# Tuning an antibody against an actinomycete DNA transporter

The target is a protein from Actinomycetes annotated as a DNA transporter, and the sequence used here may be just one domain of it. The binding site is mostly helical, with neighbouring loops and a little strand.

Target sequence: MSSPTRTSFSATFFGGVVPASEAEQSLACDIGRTLAEAGFSLQHGGYNGLMQEAARGAASAAGEVVAVTLAEVNWGDFNPYVSQAFRLPRMGDRLHRFLDGADLVVAMGGGVGTLHELTAAMWYAGNIRPVPVWLAGATALRLLAFLRSEHWLFESPTRPLGFLKEIPDVAAFGRALTELTDSGAFAAAATASTPANGRG

The binder is an antibody Fv, made of a heavy variable domain (VH) and a light one (VL).

Starting design: VH: QVQLQESGPGLVKPSQTLSLTCSFSGFPLPIEFQSFGWIRQPSGKGLEWLAYINPRGVKYYNPSLKSRLTISKDTSKNQVSLKITSVTAADTAVYFCARIHIGDFRYWGQGTLVTVSS VL: DIQMTQSTSSLSASVGDRVTITCRASQRVSYRLAWYQQKPGKAVKLLIYYVSVLQSGVPSRFSGSGSGTDYTLTISSLQQEDFATYFCQQSYTPSITFGQGTKLEIK

Every structure, gain, loss and tie described here is a computational estimate, not a measurement. Residues are numbered sequentially along each chain. Each candidate is built from, and compared with, the best design so far, called the working design.

1. Is the pair VH P30→R and VL T93→S predicted to improve on the starting design? No, the two are roughly equal. The proline in CDR-H1 rests against target T191, which the arginine only grazes. In CDR-L3, threonine and serine alike sit at the edge of target R33. Both positions seem peripheral, and neither swap is kept.

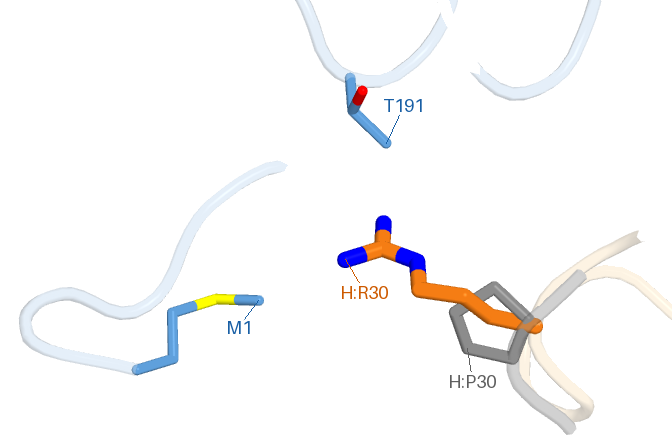
VH P30→R near target M1 and T191, with the old side chain in gray, the new one in orange and target residues in blue. Throughout, dashed lines are the polar contacts of just the one model drawn; the description keeps to bonds found in a majority of the models.

2. Could VL Y50→S weaken the interaction? Yes, weaker binding is predicted. This CDR-L2 tyrosine lies against target G174 and R175 and hydrogen-bonds to target T178, while serine makes no lasting contact. Serine still has a hydroxyl, but probably lacks the reach and broad face that let a ring cover a helix surface. The tyrosine stays.

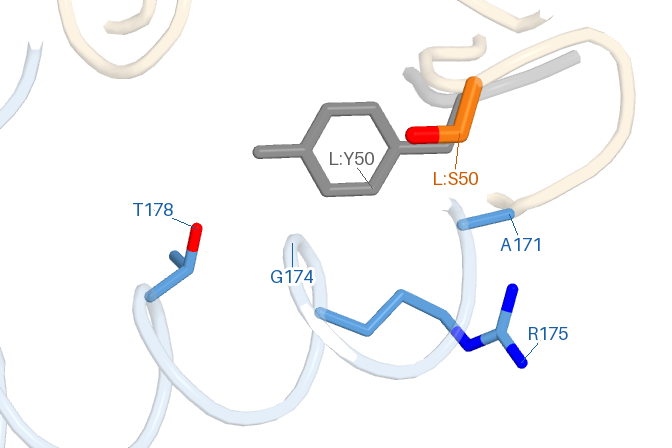
VL Y50→S beside target A171, G174, R175 and T178.

3. How does VH E32→Q alter the interaction? It leaves predicted binding about where it was. Glutamate and glutamine both just brush target T7 from CDR-H1. Since the swap removes a charge while preserving shape, that charge seems to matter little here, and the working design is unchanged.

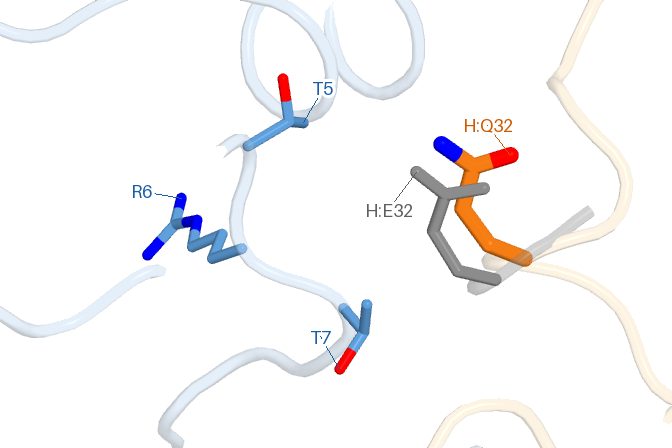
VH E32→Q beside target T5, R6 and T7.

4. True or false: would VL R32→F cost the binder some binding? True, and the predicted loss is large. In CDR-L1, the arginine forms a salt bridge with target E37 and a hydrogen bond with target T34, despite lying near the positive target R33. Phenylalanine's side chain can make neither bond, which may explain the result. The candidate cannot be placed reliably on the target, so its contacts are unknown, and it is dropped.

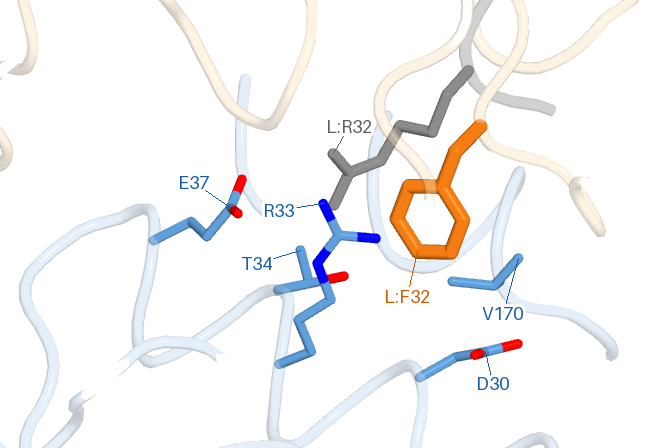
VL R32→F with target D30, R33, T34, E37 and V170.

5. Were the binder to carry VL R32→S, how would it fare? It is expected to do far worse than the working design, again with no dependable binding position. Serine is polar, but short and uncharged. With both a large ring and a small polar group failing, the likely requirement is arginine's long, positive reach toward target E37. The arginine stays.

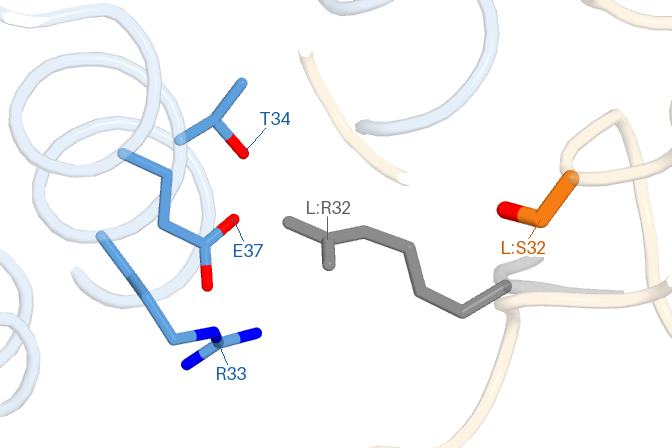
VL R32→S with target R33, T34 and E37.

6. Is VH Y60→W predicted to be an improvement? Yes, a large one. The CDR-H2 tyrosine hydrogen-bonds to the backbone of target A61, whereas tryptophan lies across target A61 and A62. A broader ring plausibly suits these small, nonpolar residues. Elsewhere, VH L29, F33 and I102 gain packing against target F9, S8 and G174, respectively. VH N54 and H101 lose hydrogen bonds to the target's A36 backbone and T181, and VH R56 leaves target G39, so the gain may partly reflect a wider resettling. This candidate becomes the working design.

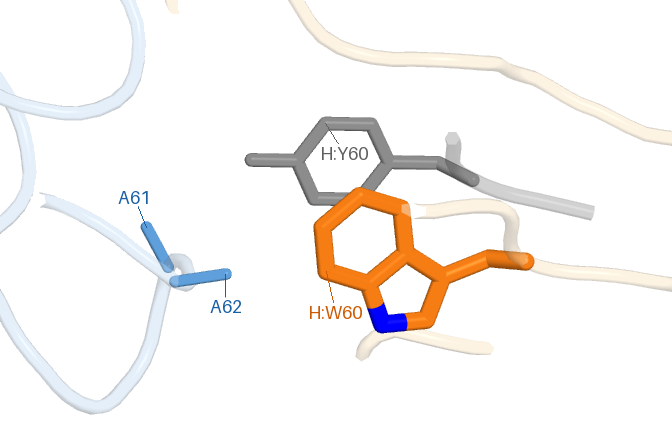
VH Y60→W beside target A61 and A62.

7. Could VH E32→T together with VL Y49→H weaken the interaction? Yes, predicted binding falls sharply. VH position 32 remains on the fringe, skimming target R6 as well as T7. VL Y49, a framework residue, hydrogen-bonds to target T178 in the working design, and histidine holds no stable contact there. Also lost are the hydrogen bond from VL Y50 to target T34 and the packing of VL V53 on target A171 and VH I102 on target G174. The VL swap looks the likelier cause, but it is not tested alone. Neither is kept.

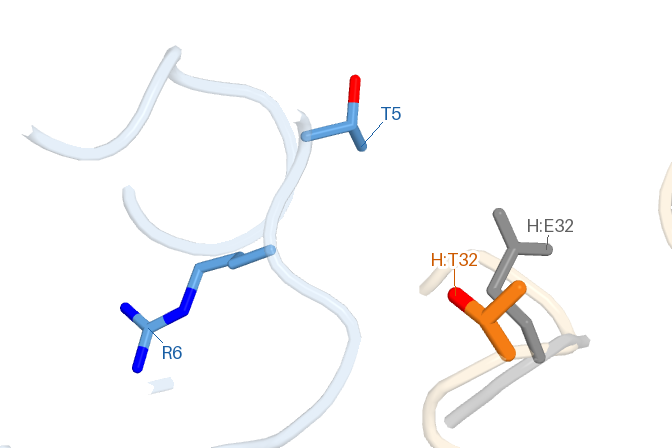
VH E32→T near target T5 and R6.

8. What does VH N54→E do to the interaction? It diminishes predicted binding. Both side chains make only glancing contact with target A61 and A62, so direct contacts do not explain the drop. Their CDR-H2 neighbours do change: VH R56 comes away from target E64, and VH W60 from target A62. The longer, charged glutamate may unsettle the loop, and the asparagine is retained.

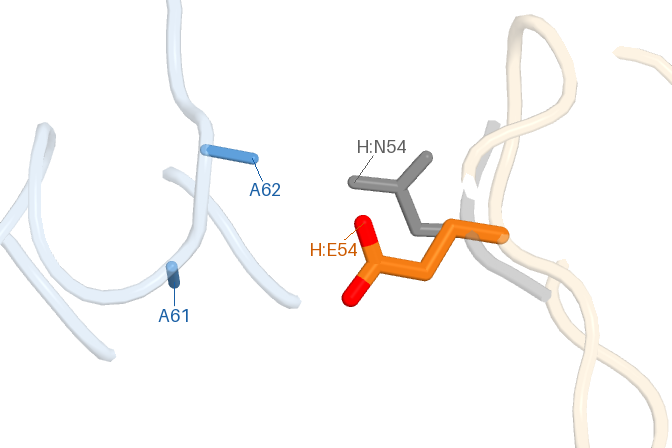
VH N54→E beside target A61 and A62.

9. True or false: would VL Y31→A plus VL Y50→K cost binding? True, with a large predicted loss. In the working design, VL Y31 sits against target D30 and V170, while VL Y50 covers target T34, V170, A171 and G174 and hydrogen-bonds to that threonine. Each ring thus spans two helices. Without them, the candidate has no trustworthy modelled arrangement and is discarded. Lost aromatic packing is a reasonable explanation, though each swap's share is unknown.

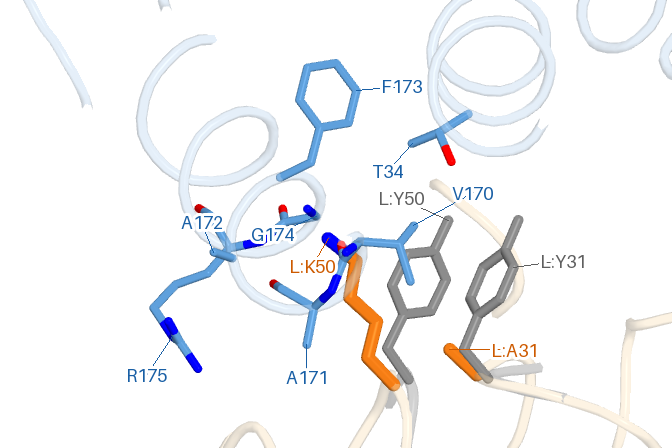
VL Y50→K and VL Y31→A, overlaid on the working design's pose, with target T34 and V170 through R175.

10. Were the binder to carry VH F33→R and VH I102→F, how would it compare? It is predicted to bind less well. VH F33 lies along target R6, T7, S8 and F9, while arginine keeps only F9 of these and adds target A187. In CDR-H3, the new phenylalanine preserves isoleucine's contacts with target T34, A38 and G174 and also reaches target L177. The binder shifts, gaining some contacts and losing others, including the hydrogen bond from VH R56 to the target's A62 backbone. Either swap could be responsible, and both are left behind.

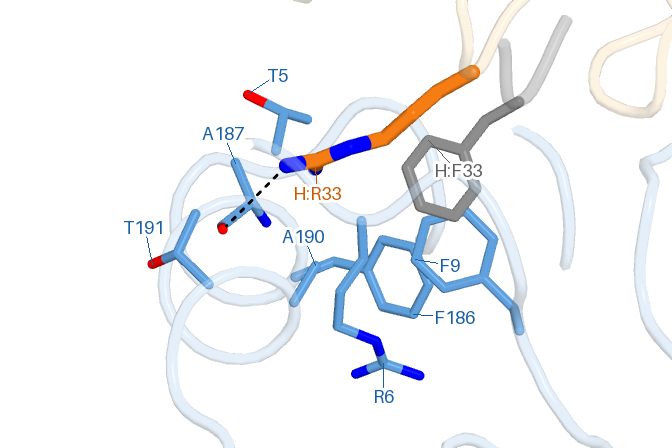
VH F33→R among target R6, F9, A187 and A190.

11. Is VH F33→L with VH H101→L expected to beat the working design? No, they come out about level. Leucine at VH position 33 covers the same target stretch, R6 through F9. In CDR-H3, leucine gives up histidine's hydrogen bond to target T178, but still leans on that residue and adds target A38. Nonpolar contact may make up for the missing bond. The working design stands.

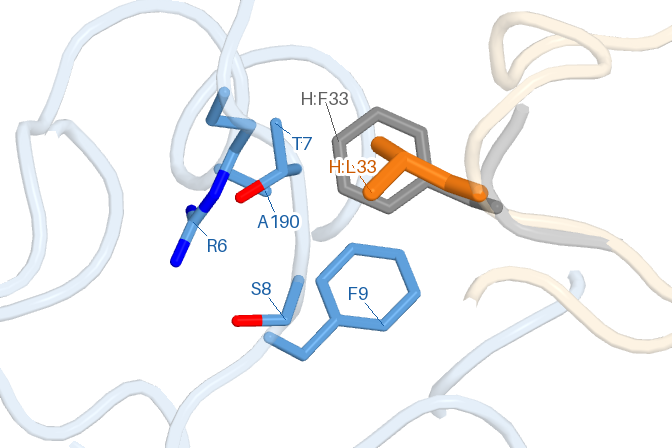
VH F33→L with target R6 through F9 and A190.

12. Could VH G103→L weaken the interaction? Yes, it is predicted to weaken it greatly. The CDR-H3 glycine hardly meets target E37, while leucine presses against it. Meanwhile, VH R56, VH W60 and VL V53 lose their packing against target G63, A62 and A171, respectively. A greasy side chain is a poor partner for a carboxylate, and the loop may also need glycine's small size or flexibility. The swap is rejected.

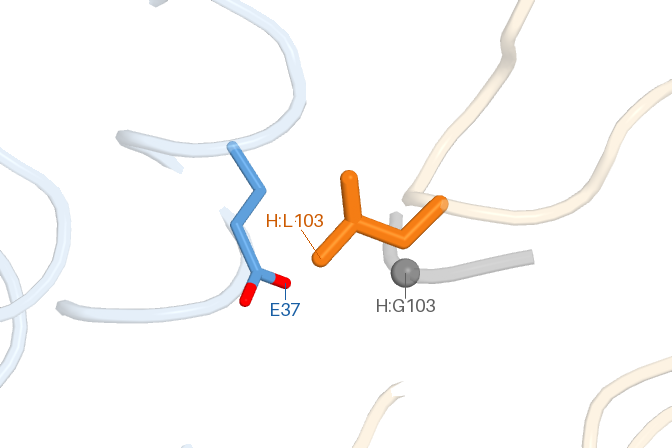
VH G103→L beside target E37.

13. How do VH I100→R and VL S52→R alter the interaction? They enhance predicted binding. The CDR-H3 isoleucine has no consistent target contact, but arginine forms a salt bridge with target E37. The CDR-L2 serine only skims target A171, whereas arginine settles against it and pairs with target D169. Both swaps bring positive charge to an acidic residue, which probably explains the gain, although neither can be credited alone. Both join VH W60 in the working design.

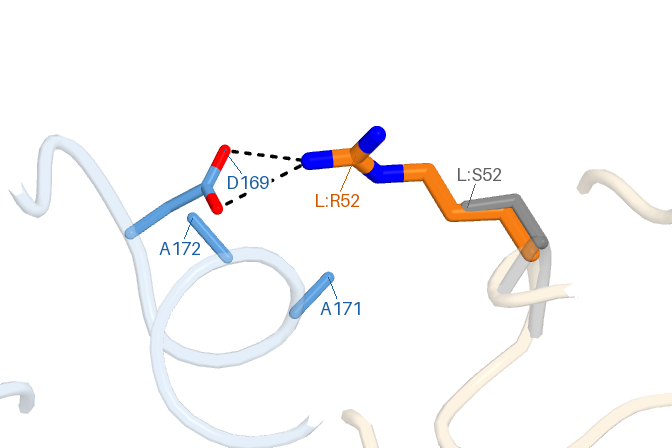
VL S52→R with target D169, A171 and A172.

14. True or false: would VH G103→Y cost the binder some of its hold? True, a great deal by prediction. Where glycine just grazes target E37, tyrosine packs against target T34 and hydrogen-bonds to it. But the binder moves: CDR-H2 picks up contacts, while VH L29 loses target F9 and VH F33 loses target R6 and S8. Leucine and tyrosine both add local contact and both fare badly, suggesting that bulk here disturbs the wider fit. Glycine stays.

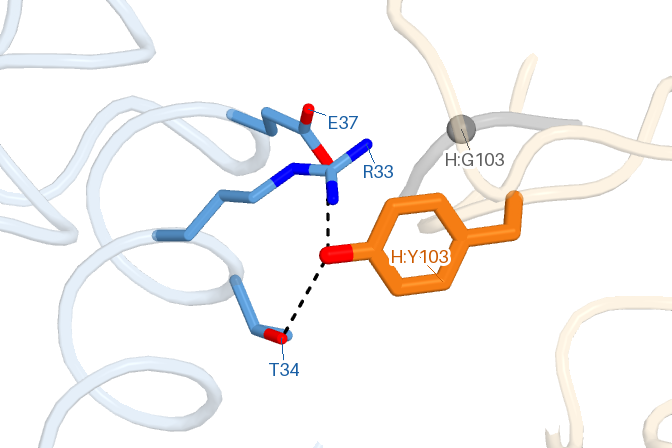
VH G103→Y with target R33, T34 and E37.

15. Were the binder to carry VH H101→Y, how would it fare? It is predicted to be on par with the working design. Tyrosine still touches target T178, but trades the hydrogen bond there for bonds to target T181 and the target's L177 backbone, and adds packing on target A38. Nearby, VH I102 and the backbone of VH G103 engage target E37. The richer contacts do not explain the tie, and histidine is kept.

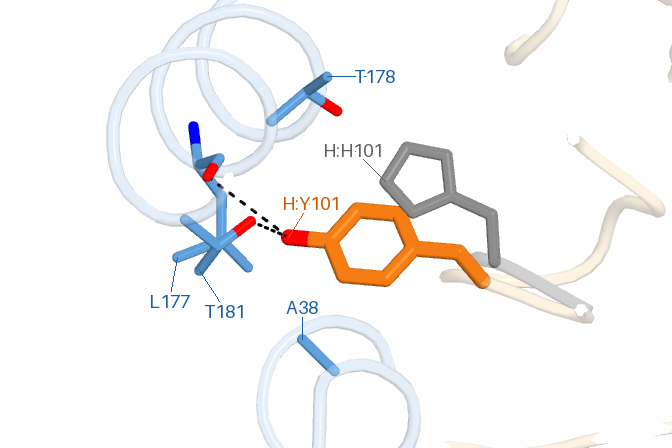
VH H101→Y among target A38, L177, T178 and T181.

16. Is VH W60→M with VH I102→D predicted to be an improvement? No, it is a long step backward, with no credible modelled fit. Methionine replaces the broad ring over target A61 and A62 with a flexible chain. Aspartate puts a charge where isoleucine nestles against target T34, A38 and G174, close to the acidic target E37. Either change could plausibly do harm, and neither is carried forward.

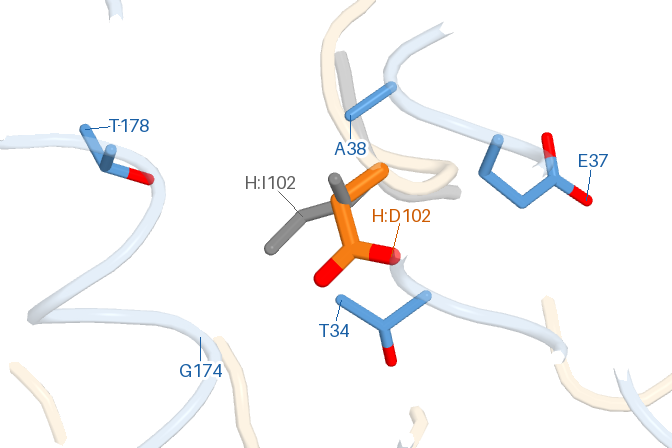
VH I102→D with target T34, E37, A38, G174 and T178.

17. Could VH F33→L on its own weaken the interaction? That is unlikely, as predicted binding stays similar. Leucine loses phenylalanine's contact with target A190 but still lines target R6 through F9, and VH I102 and VL R32 gain packing against target E37. As in candidate 11, a nonpolar side chain seems sufficient here without a ring. The working design keeps its phenylalanine.

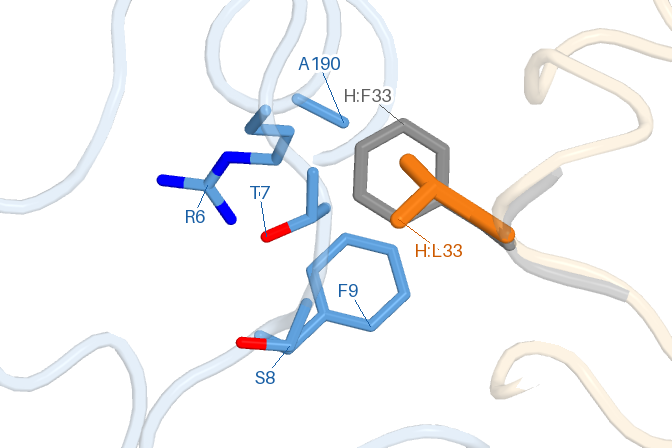
VH F33→L beside target R6, T7, S8, F9 and A190.

The best design overall is candidate 13, which carries VH Y60→W, VH I100→R and VL S52→R. It is predicted to bind far better than the start, and its interface is modelled with confidence.

Final design: VH: QVQLQESGPGLVKPSQTLSLTCSFSGFPLPIEFQSFGWIRQPSGKGLEWLAYINPRGVKWYNPSLKSRLTISKDTSKNQVSLKITSVTAADTAVYFCARRHIGDFRYWGQGTLVTVSS VL: DIQMTQSTSSLSASVGDRVTITCRASQRVSYRLAWYQQKPGKAVKLLIYYVRVLQSGVPSRFSGSGSGTDYTLTISSLQQEDFATYFCQQSYTPSITFGQGTKLEIK

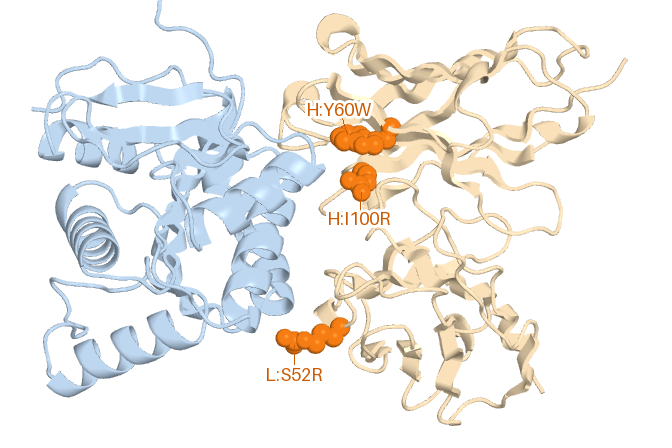
The whole final complex, with the target in pale blue, the binder in pale orange and the side chains that differ from the start as orange spheres.

What does this target want from a binder? The predictions favor long, positive side chains facing its acidic residues. VL R32 and VH R100 meet target E37, and VL R52 meets target D169, though the two new arginines are only tested together. VH R106 pairs with target D182 but is never varied.

They also favor broad rings over the target's small side chains: VH W60 on target A61 and A62, and VL Y50 across the helices bearing target T34 and G174. Paired swaps suggest, less directly, keeping VL Y31, VL Y49 and the nonpolar VH I102. There is more freedom at VH position 33, where leucine matches phenylalanine, and at VH position 101, which accepts tyrosine or, alongside VH L33, leucine.

The changes to avoid, by these predictions, are removing the charge of VL R32, shrinking VL Y50, placing glutamate at VH N54 and adding bulk at VH G103, even when that bulk makes new contacts of its own.